# An antibody Fv against an Mrr-like N-terminal domain

The antibody covers a mostly helical surface on the Mrr-like N-terminal domain of a bacterial restriction system protein. Exposed tyrosines and tryptophans lie there alongside several arginines.

Target: MTRYDLPDILYKAIKDMGGQTNIIDVCKYVWEKYKTDLQHSGDLFYSWQYDIRWAATELRKSGRMKAAEISPRGIWEIV

Starting heavy chain (HC) and light chain (LC) variable domains: VH: QVQLQESGPGLVEPSGTLSLTCAVSGGSINDDYLWTWVRQTPGTGLEWIGEIDDSGDTFYNPSLKSRVTISVDKSKNQFSLKLSSVIAADTAAYYCARQEGGEYMKFYWGQGTLVTVSS VL: DIQMTQSPSSLSASVGDRVSITCRASQNVEIYFNWYQQKPGKAPKLLINAAKLQRSGVPSRVSGSGSGTDFTLTISSLQSEDFATYYCQQTLIDTSTFGQGTKVEIK

Predicted complex (target, then binder):
Amino acid sequence: MTRYDLPDILYKAIKDMGGQTNIIDVCKYVWEKYKTDLQHSGDLFYSWQYDIRWAATELRKSGRMKAAEISPRGIWEIV
Amino acid sequence: QVQLQESGPGLVEPSGTLSLTCAVSGGSINDDYLWTWVRQTPGTGLEWIGEIDDSGDTFYNPSLKSRVTISVDKSKNQFSLKLSSVIAADTAAYYCARQEGGEYMKFYWGQGTLVTVSS
Amino acid sequence: DIQMTQSPSSLSASVGDRVSITCRASQNVEIYFNWYQQKPGKAPKLLINAAKLQRSGVPSRVSGSGSGTDFTLTISSLQSEDFATYYCQQTLIDTSTFGQGTKVEIK
């Protein structure tokens, strides 16, 4: 797994939680579902918590996630 | 090389608002980092308050969430903390920090500033 | 919330002693775990990240071990500059939490 897998993983995580969720619950979801994959992913194992925020930026650039200023504080929402 | 420096009033009256600013030098606040506030009291030790990233996404400690606002002023290369409705238990040393997530999830700390809540 | 239980809360030791400080997480945090040293009036200094990765400029006598829930900081031969308060920190989840601290005092 690389950082480039994270945008689709993040989108699915938010979708599975009803289309919006808080950032903390996203990180819990990703860890619980993907921790084994992360453990075999080299540097991503150490950086994935930060790279999830990069993935949110990528989803916003592609129009799949609402901009930070539109969503409530601490909430990530898919379009 | 990056330096963080806290500033703001050292004394705040009960029920008032604690307001601090962290000036970032030797680097840009637009870099891909997490900008963090932590406080320290003799009784409770170190307590993470919250963070903001360069996209404006915020995380707050659930125990403080209703009273905390963290914001960024990109034009001044600064980020700030507001803590409303302060009580004596909010007396602490307040630190700003940069979390470097890309390699090892480590904090680079500011100098710290003491804020006392007293009448 | 992940609680970090650090022990002992304080210890007295002499130069040359071997000391160990333990920290237990209420949940498995894998390797997402740091150790800090703090001297009075100063910000905490990162010593160890990812449970055992020693930071640049940290003496080889200071080492970290453990994973999951049980973590240990060891100073193999205490020096005068090691008298400080030590904190553990979990970093698995964004609501990171710290231990209460261990004060290492001169005997």
């Amino acid at each position: 797994m690389t950082r480039y897998d994270l945008p689709d993983i993040l989108y699915k995580a938010i979708k599975d939680m009803g289309g919006q969720t808080n950032i903390i619950d996203v990180c819990k979801y990703v860890w619980e579902k993907y921790k084994t994959d992360l453990q075999h992913s080299g540097d991503l194992f150490y950086s994935w918590q930060y790279d999830i925020r990069w993935a949110a930026t990528e989803l916003r650039k592609s129009g799949r996630m609402k901009a930070a200023e539109i969503s409530p504080r601490g909430i990530w929402e898919i379009v | 090389q990056v330096q963080l420096q806290e500033s703001g009033p050292g004394l705040v009256e009960p029920s008032g608002t604690l307001s601090l600013t962290c000036a970032v030098s030797g680097g840009s606040i637009n870099d891909d980092y997490l900008w963090t506030w932590v406080r320290q009291t003799p009784g409770t030790g170190l307590e993470w308050i919250g963070e903001i990233d360069d996209s404006g996404d915020t995380f707050y400690n659930p125990s403080l969430k209703s009273r905390v606002t963290i914001s960024v002023d990109k034009s001044k290369n600064q980020f700030s903390l507001k803590l409303s409705s302060v009580i004596a238990a909010d007396t602490a040393a307040y630190y700003c920090a940069r979390q470097e997530g890309g390699e090892y999830m480590k904090f680079y700390w500011g100098q710290g500033t003491l804020v006392t809540v007293s009448s | 919330d992940i609680q970090m239980t650090q022990s002992p809360s304080s210890l007295s030791a002499s130069v040359g002693d071997r000391v160990s400080i333990t920290c237990r997480a209420s949940q498995n945090v894998e390797i997402y775990f740091n150790w800090y040293q703090q001297k009075p009036g100063k910000a905490p200094k990162l010593l160890i990240n990812a449970a055992k990765l020693q930071r640049s400029g940290v003496p080889s006598r200071v080492s970290g071990s453990g994973s999951g829930t049980d973590f240990t900081l060891t100073i193999s031969s205490l020096q005068s500059e090691d008298f400080a308060t030590y904190y553990c920190q979990q970093t698995l989840i964004d609501t990171s939490t710290f231990g209460q601290g261990t004060k290492v005092e001169i005997k």

Residues are numbered sequentially along each chain. Every structure and effect here comes from comparing computed complexes, and none is measured. Each mutant is built on the best design so far, the incumbent, and compared with it.

## The aromatic patch and its surroundings

The first mutant combines HC G101P, LC Y32L and LC L92M. HC G101 grazes target Y46, S47 and Y50. LC Y32 packs against target W31 and F45 and hydrogen-bonds to W48 and the F45 backbone, while LC L92 touches target W31 and makes a backbone hydrogen bond to Q49. The predicted interface is likely worse than the incumbent's. No reliable binding mode emerges, so contacts cannot explain why.

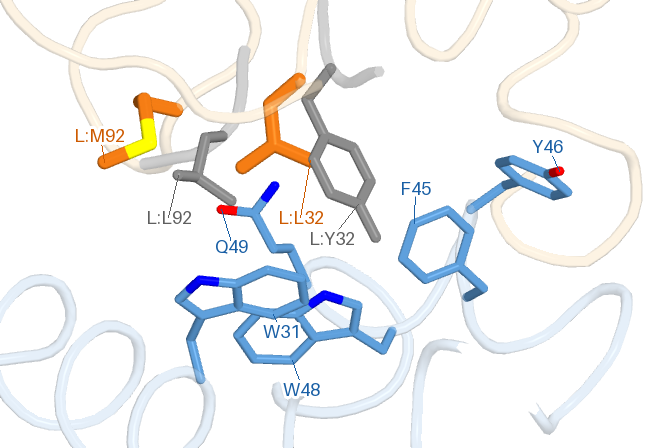
LC Y32L and L92M near target W31, F45 and Q49, with old side chains gray, new ones orange and target residues blue. These views use one predicted model apiece and draw its polar contacts as dashes; some don't hold up in repeat predictions, and the text doesn't count them.

Next come HC D32L, T58W and Y60E. HC D32 packs and hydrogen-bonds with target Y50, HC T58 skims target R73, and HC Y60 hydrogen-bonds to that arginine. The set is predicted to improve affinity and becomes the incumbent. HC L32 keeps a backbone bond to target Y50 and reaches W54, HC W58 lies against target R73, and HC E60 finds no stable partner. Added packing may be responsible, since tryptophan offers arginine a broad ring face.

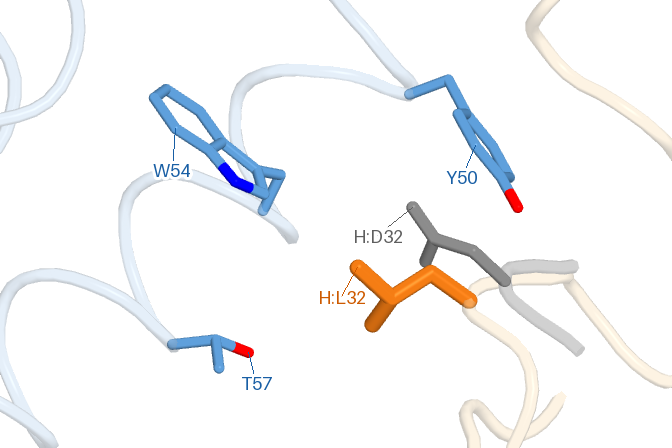
HC D32L beside target Y50, W54 and T57.

HC L34R, LC I31V and LC Y32I alter the leucine against target Y50 and R53, the isoleucine against target F45 and Y46, and the hydrogen-bonding tyrosine. The antibody is now expected to bind far less readily, and its placement is uncertain. An arginine beside target R53 and the lost tyrosine are both plausible causes.

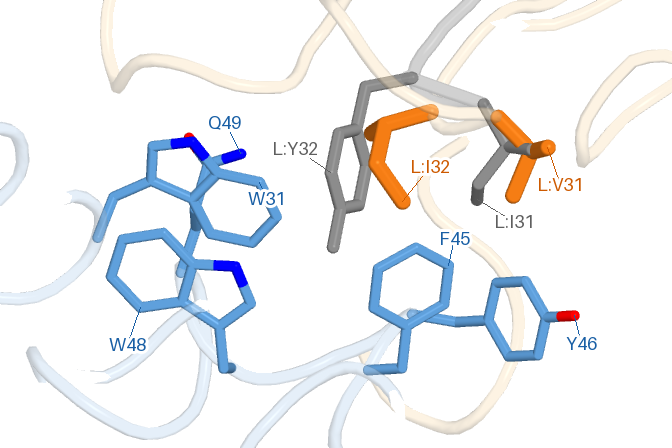
LC Y32I and I31V near target W31, F45, Y46 and W48.

The following mutant carries HC S55A and E100P with LC A50F and I93F. HC S55 only brushes the target, and HC E100 has no lasting contact. LC A50 touches target Y46, and LC I93 packs against target I24, C27 and K28. The modelled interface is likely better, and all four are carried forward. LC F93 trades target I24 for W31 and W48, while LC F50 stays on target Y46. The HC sites remain peripheral, so the new aromatic packing is the likeliest explanation.

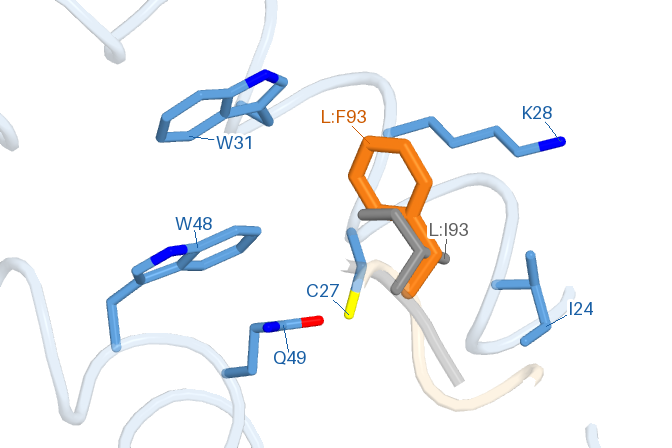
LC I93F among target I24, C27, K28, W31 and W48.

## Around target R53 and W48

HC Y33W, HC D53R and LC T95I replace, respectively, a tyrosine whose backbone bonds to target Y50, an aspartate salt-bridged to target R53, and a threonine against target I24. Predicted affinity falls sharply. HC W33 hardly reaches target Y50, and LC I95 still touches target I24. HC R53 bonds to the backbone of target R53, but the salt bridge is gone, making charge reversal the chief suspect.

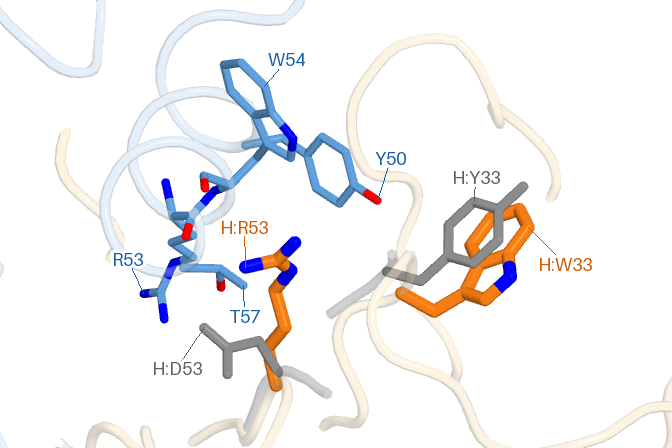
HC D53R and Y33W near target Y50, R53, W54 and T57.

HC L32E and LC Y32F are then paired with two reversions, HC W58T and LC F50A. The outgoing HC residues contact target Y50 and R73, and the LC pair covers target W31, F45, Y46 and W48. This antibody is expected to bind less readily. HC E32 and T58 make only glancing contact. LC F32 still packs but, lacking a hydroxyl, loses both hydrogen bonds. Any of these losses could contribute.

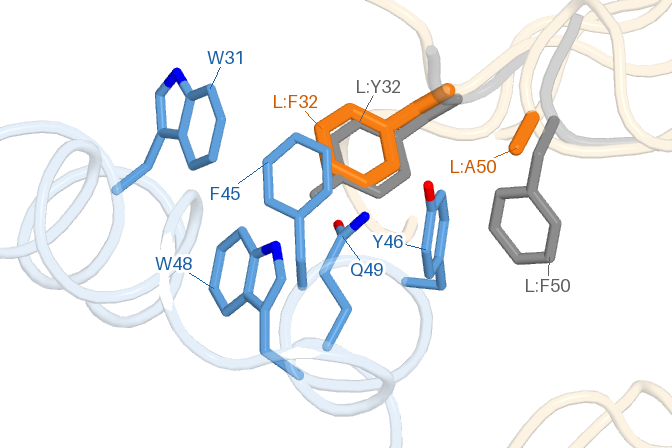
LC Y32F and F50A beside target W31, F45, Y46 and W48.

LC Y32F returns with HC D54Y, at an aspartate that only skims target Y50. The computed interface is likely worse than the incumbent's. HC Y54 merely brushes target W54 and T57, whereas LC F32 loses both hydrogen bonds and its packing against target W48. This points toward the hydroxyl, though the HC mutation could also cost something.

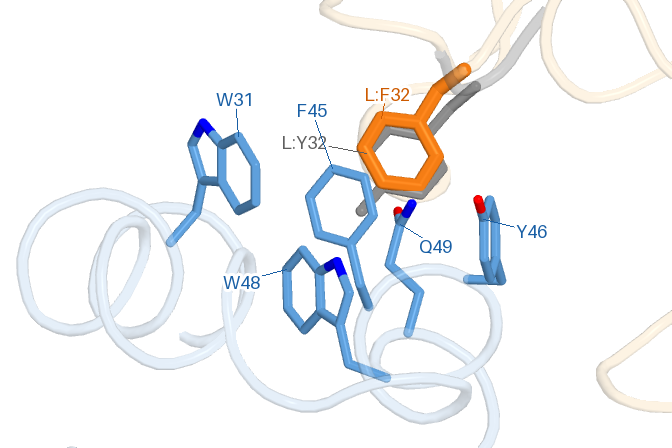
LC Y32F near target W31, F45 and W48.

Another mutant joins HC G102R and Y104F to LC Y32F and L92A. HC G102 grazes target S47 and Y50, HC Y104 rests on target Y46, and LC L92 lightly touches target W48 and Q49. The combination is predicted to weaken affinity. HC R102 forms a salt bridge with target D51, close to the like-charged R3, and HC F104 adds target D43. However, LC F32 retains only target W31, and LC T91 loses its backbone bond to target Q49. The LC losses may outweigh the new charge pair.

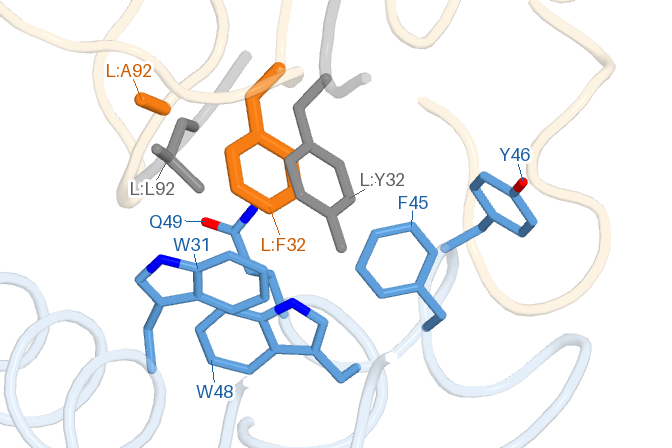
LC Y32F and L92A near target W31, W48 and Q49.

HC D53P and W58Y change the partners of target R53 and R73. The antibody is expected to bind much less readily. HC Y58 still packs against target R73 and adds a hydrogen bond, but HC P53 holds nothing, and HC D57 slips off target I23 and W76. Proline removes the charge and may also distort the loop.

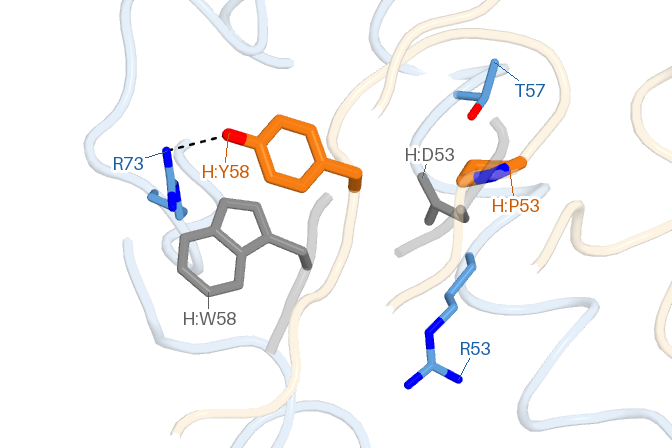
HC W58Y and D53P with target R53, T57 and R73.

## Along the helix bearing target Y46 and Y50

HC F59V and G101Y come with LC I31P and D94G. In the incumbent, HC F59 touches target I24, HC G101 skims target Y50, LC I31 packs against target F45 and Y46, and LC D94 forms a salt bridge with target R53. The predicted interface is likely about equal, and the incumbent stays. HC V59 shifts to target I23, HC Y101 makes only light contact, and LC P31 keeps its packing. LC G94 exchanges the salt bridge for a backbone bond to target Q49, so that bridge seems dispensable, at least in this combination.

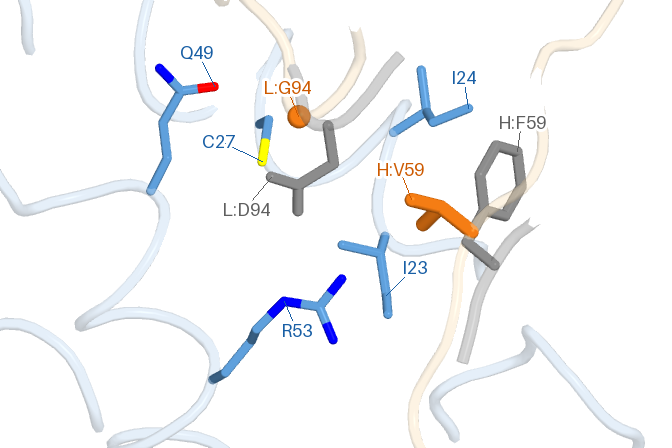
HC F59V and LC D94G near target I23, I24, Q49 and R53.

HC Y33L and LC Y32W replace the tyrosines that bond to target Y50 and to F45 and W48, respectively. A large loss of affinity is predicted. HC L33 loses its backbone bond, and LC W32 keeps only packing against target F45. The larger ring apparently cannot reproduce tyrosine's fit, although both sites may share the blame.

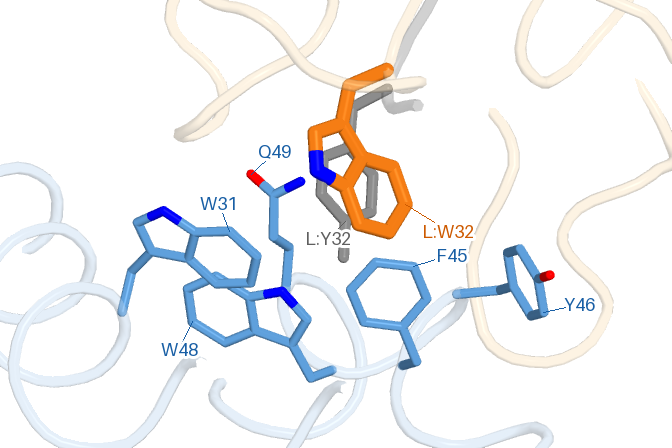
LC Y32W near target W31, F45 and W48.

HC D54S accompanies LC I31L, F50Y and F93Q. The aspartate is marginal, but LC I31 and F50 both touch target Y46, and LC F93 sits among target C27, K28, W31 and W48. The antibody is expected to bind far less readily. No trustworthy complex is predicted, so the idea that polar glutamine poorly replaces the phenylalanine remains a guess.

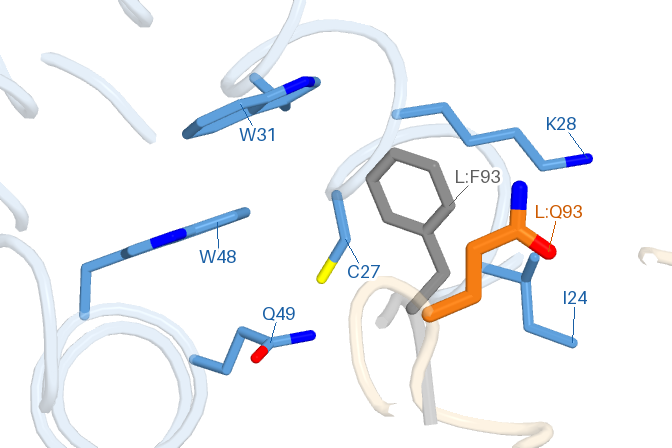
LC F93Q among target C27, K28, W31 and W48.

HC Y33R, HC Y104I and LC Y32S remove three tyrosines, which contact target Y50, Y46 and the W31/F45/W48 cluster, respectively. The modelled interface is likely far worse. HC R33 packs against target Y50 but approaches the positive R3, while HC I104 and LC S32 scarcely reach the target. Serine has a hydroxyl, but is probably too short to put it where tyrosine does.

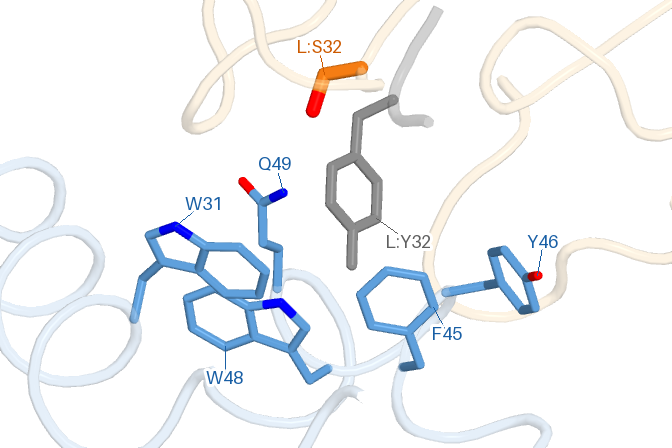
LC Y32S near target W31, F45, W48 and Q49.

HC Y33W reappears with HC G101F, at two positions bordering target Y50. Predicted affinity is essentially unchanged, and neither is kept. HC W33 packs against target Y50 and R53, perhaps offsetting the backbone bonds lost at HC 32 and 33, while HC F101 finds no steady partner. Tryptophan's tolerance here strengthens the earlier suspicion of HC D53R.

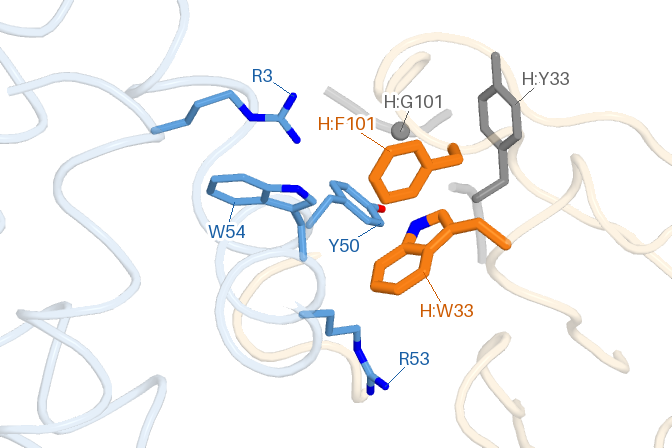
HC Y33W and G101F near target R3, Y50, R53 and W54.

HC G102R is now paired with LC L53R. The glycine skims target S47 and Y50, and the leucine skims target Y46. The antibody is expected to bind more readily, and both mutations are kept. HC R102 packs against target S47 and pairs with D51, despite nearby R3. LC R53 packs and hydrogen-bonds with target Y46. Long side chains appear to close gaps at both sites, and the earlier loss with HC G102R probably came from its companion mutations.

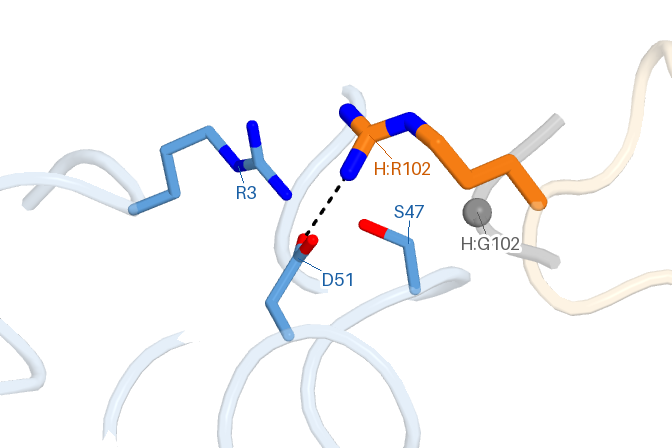
HC G102R beside target R3, S47 and D51.

## What the predictions favor on this surface

The best design carries HC D32L, S55A, T58W, Y60E, E100P and G102R, plus LC A50F, L53R and I93F. Its complex is confidently modelled, and it is predicted to bind far better than the starting antibody.

Final sequences: VH: QVQLQESGPGLVEPSGTLSLTCAVSGGSINDLYLWTWVRQTPGTGLEWIGEIDDAGDWFENPSLKSRVTISVDKSKNQFSLKLSSVIAADTAAYYCARQPGREYMKFYWGQGTLVTVSS VL: DIQMTQSPSSLSASVGDRVSITCRASQNVEIYFNWYQQKPGKAPKLLINFAKRQRSGVPSRVSGSGSGTDFTLTISSLQSEDFATYYCQQTLFDTSTFGQGTKVEIK

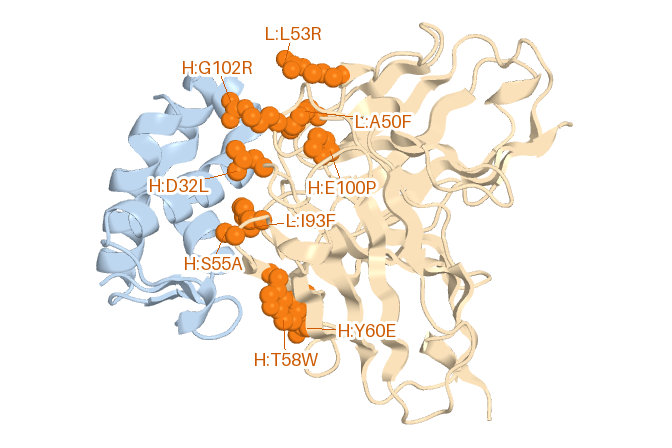
The final complex, with the target pale blue, the antibody pale orange and the side chains that differ from the start as orange spheres.

No mutation is tested alone, so individual preferences are inferences. At target W31, F45 and W48, the predictions favor aromatic packing from LC F93 and Y32, with the tyrosine also supplying hydrogen bonds. Every mutant that replaces LC Y32 fares worse. Target Y46 takes a ring at LC 50 and a long hydrogen-bond donor at LC 53, while target Y50 suits leucines at HC 32 and 34 and an aromatic residue at HC 33.

The favored design also complements the target's charges. HC D53 pairs with target R53, HC D57 with target R60, and HC R102 with target D51. Target R73 meets HC W58 and, in the final model, forms a salt bridge with HC E60.

The predictions argue against losing the LC Y32 ring or hydroxyl, removing the acid at HC 53, and placing arginine at HC 33, 34 or 53, near the target's own arginines.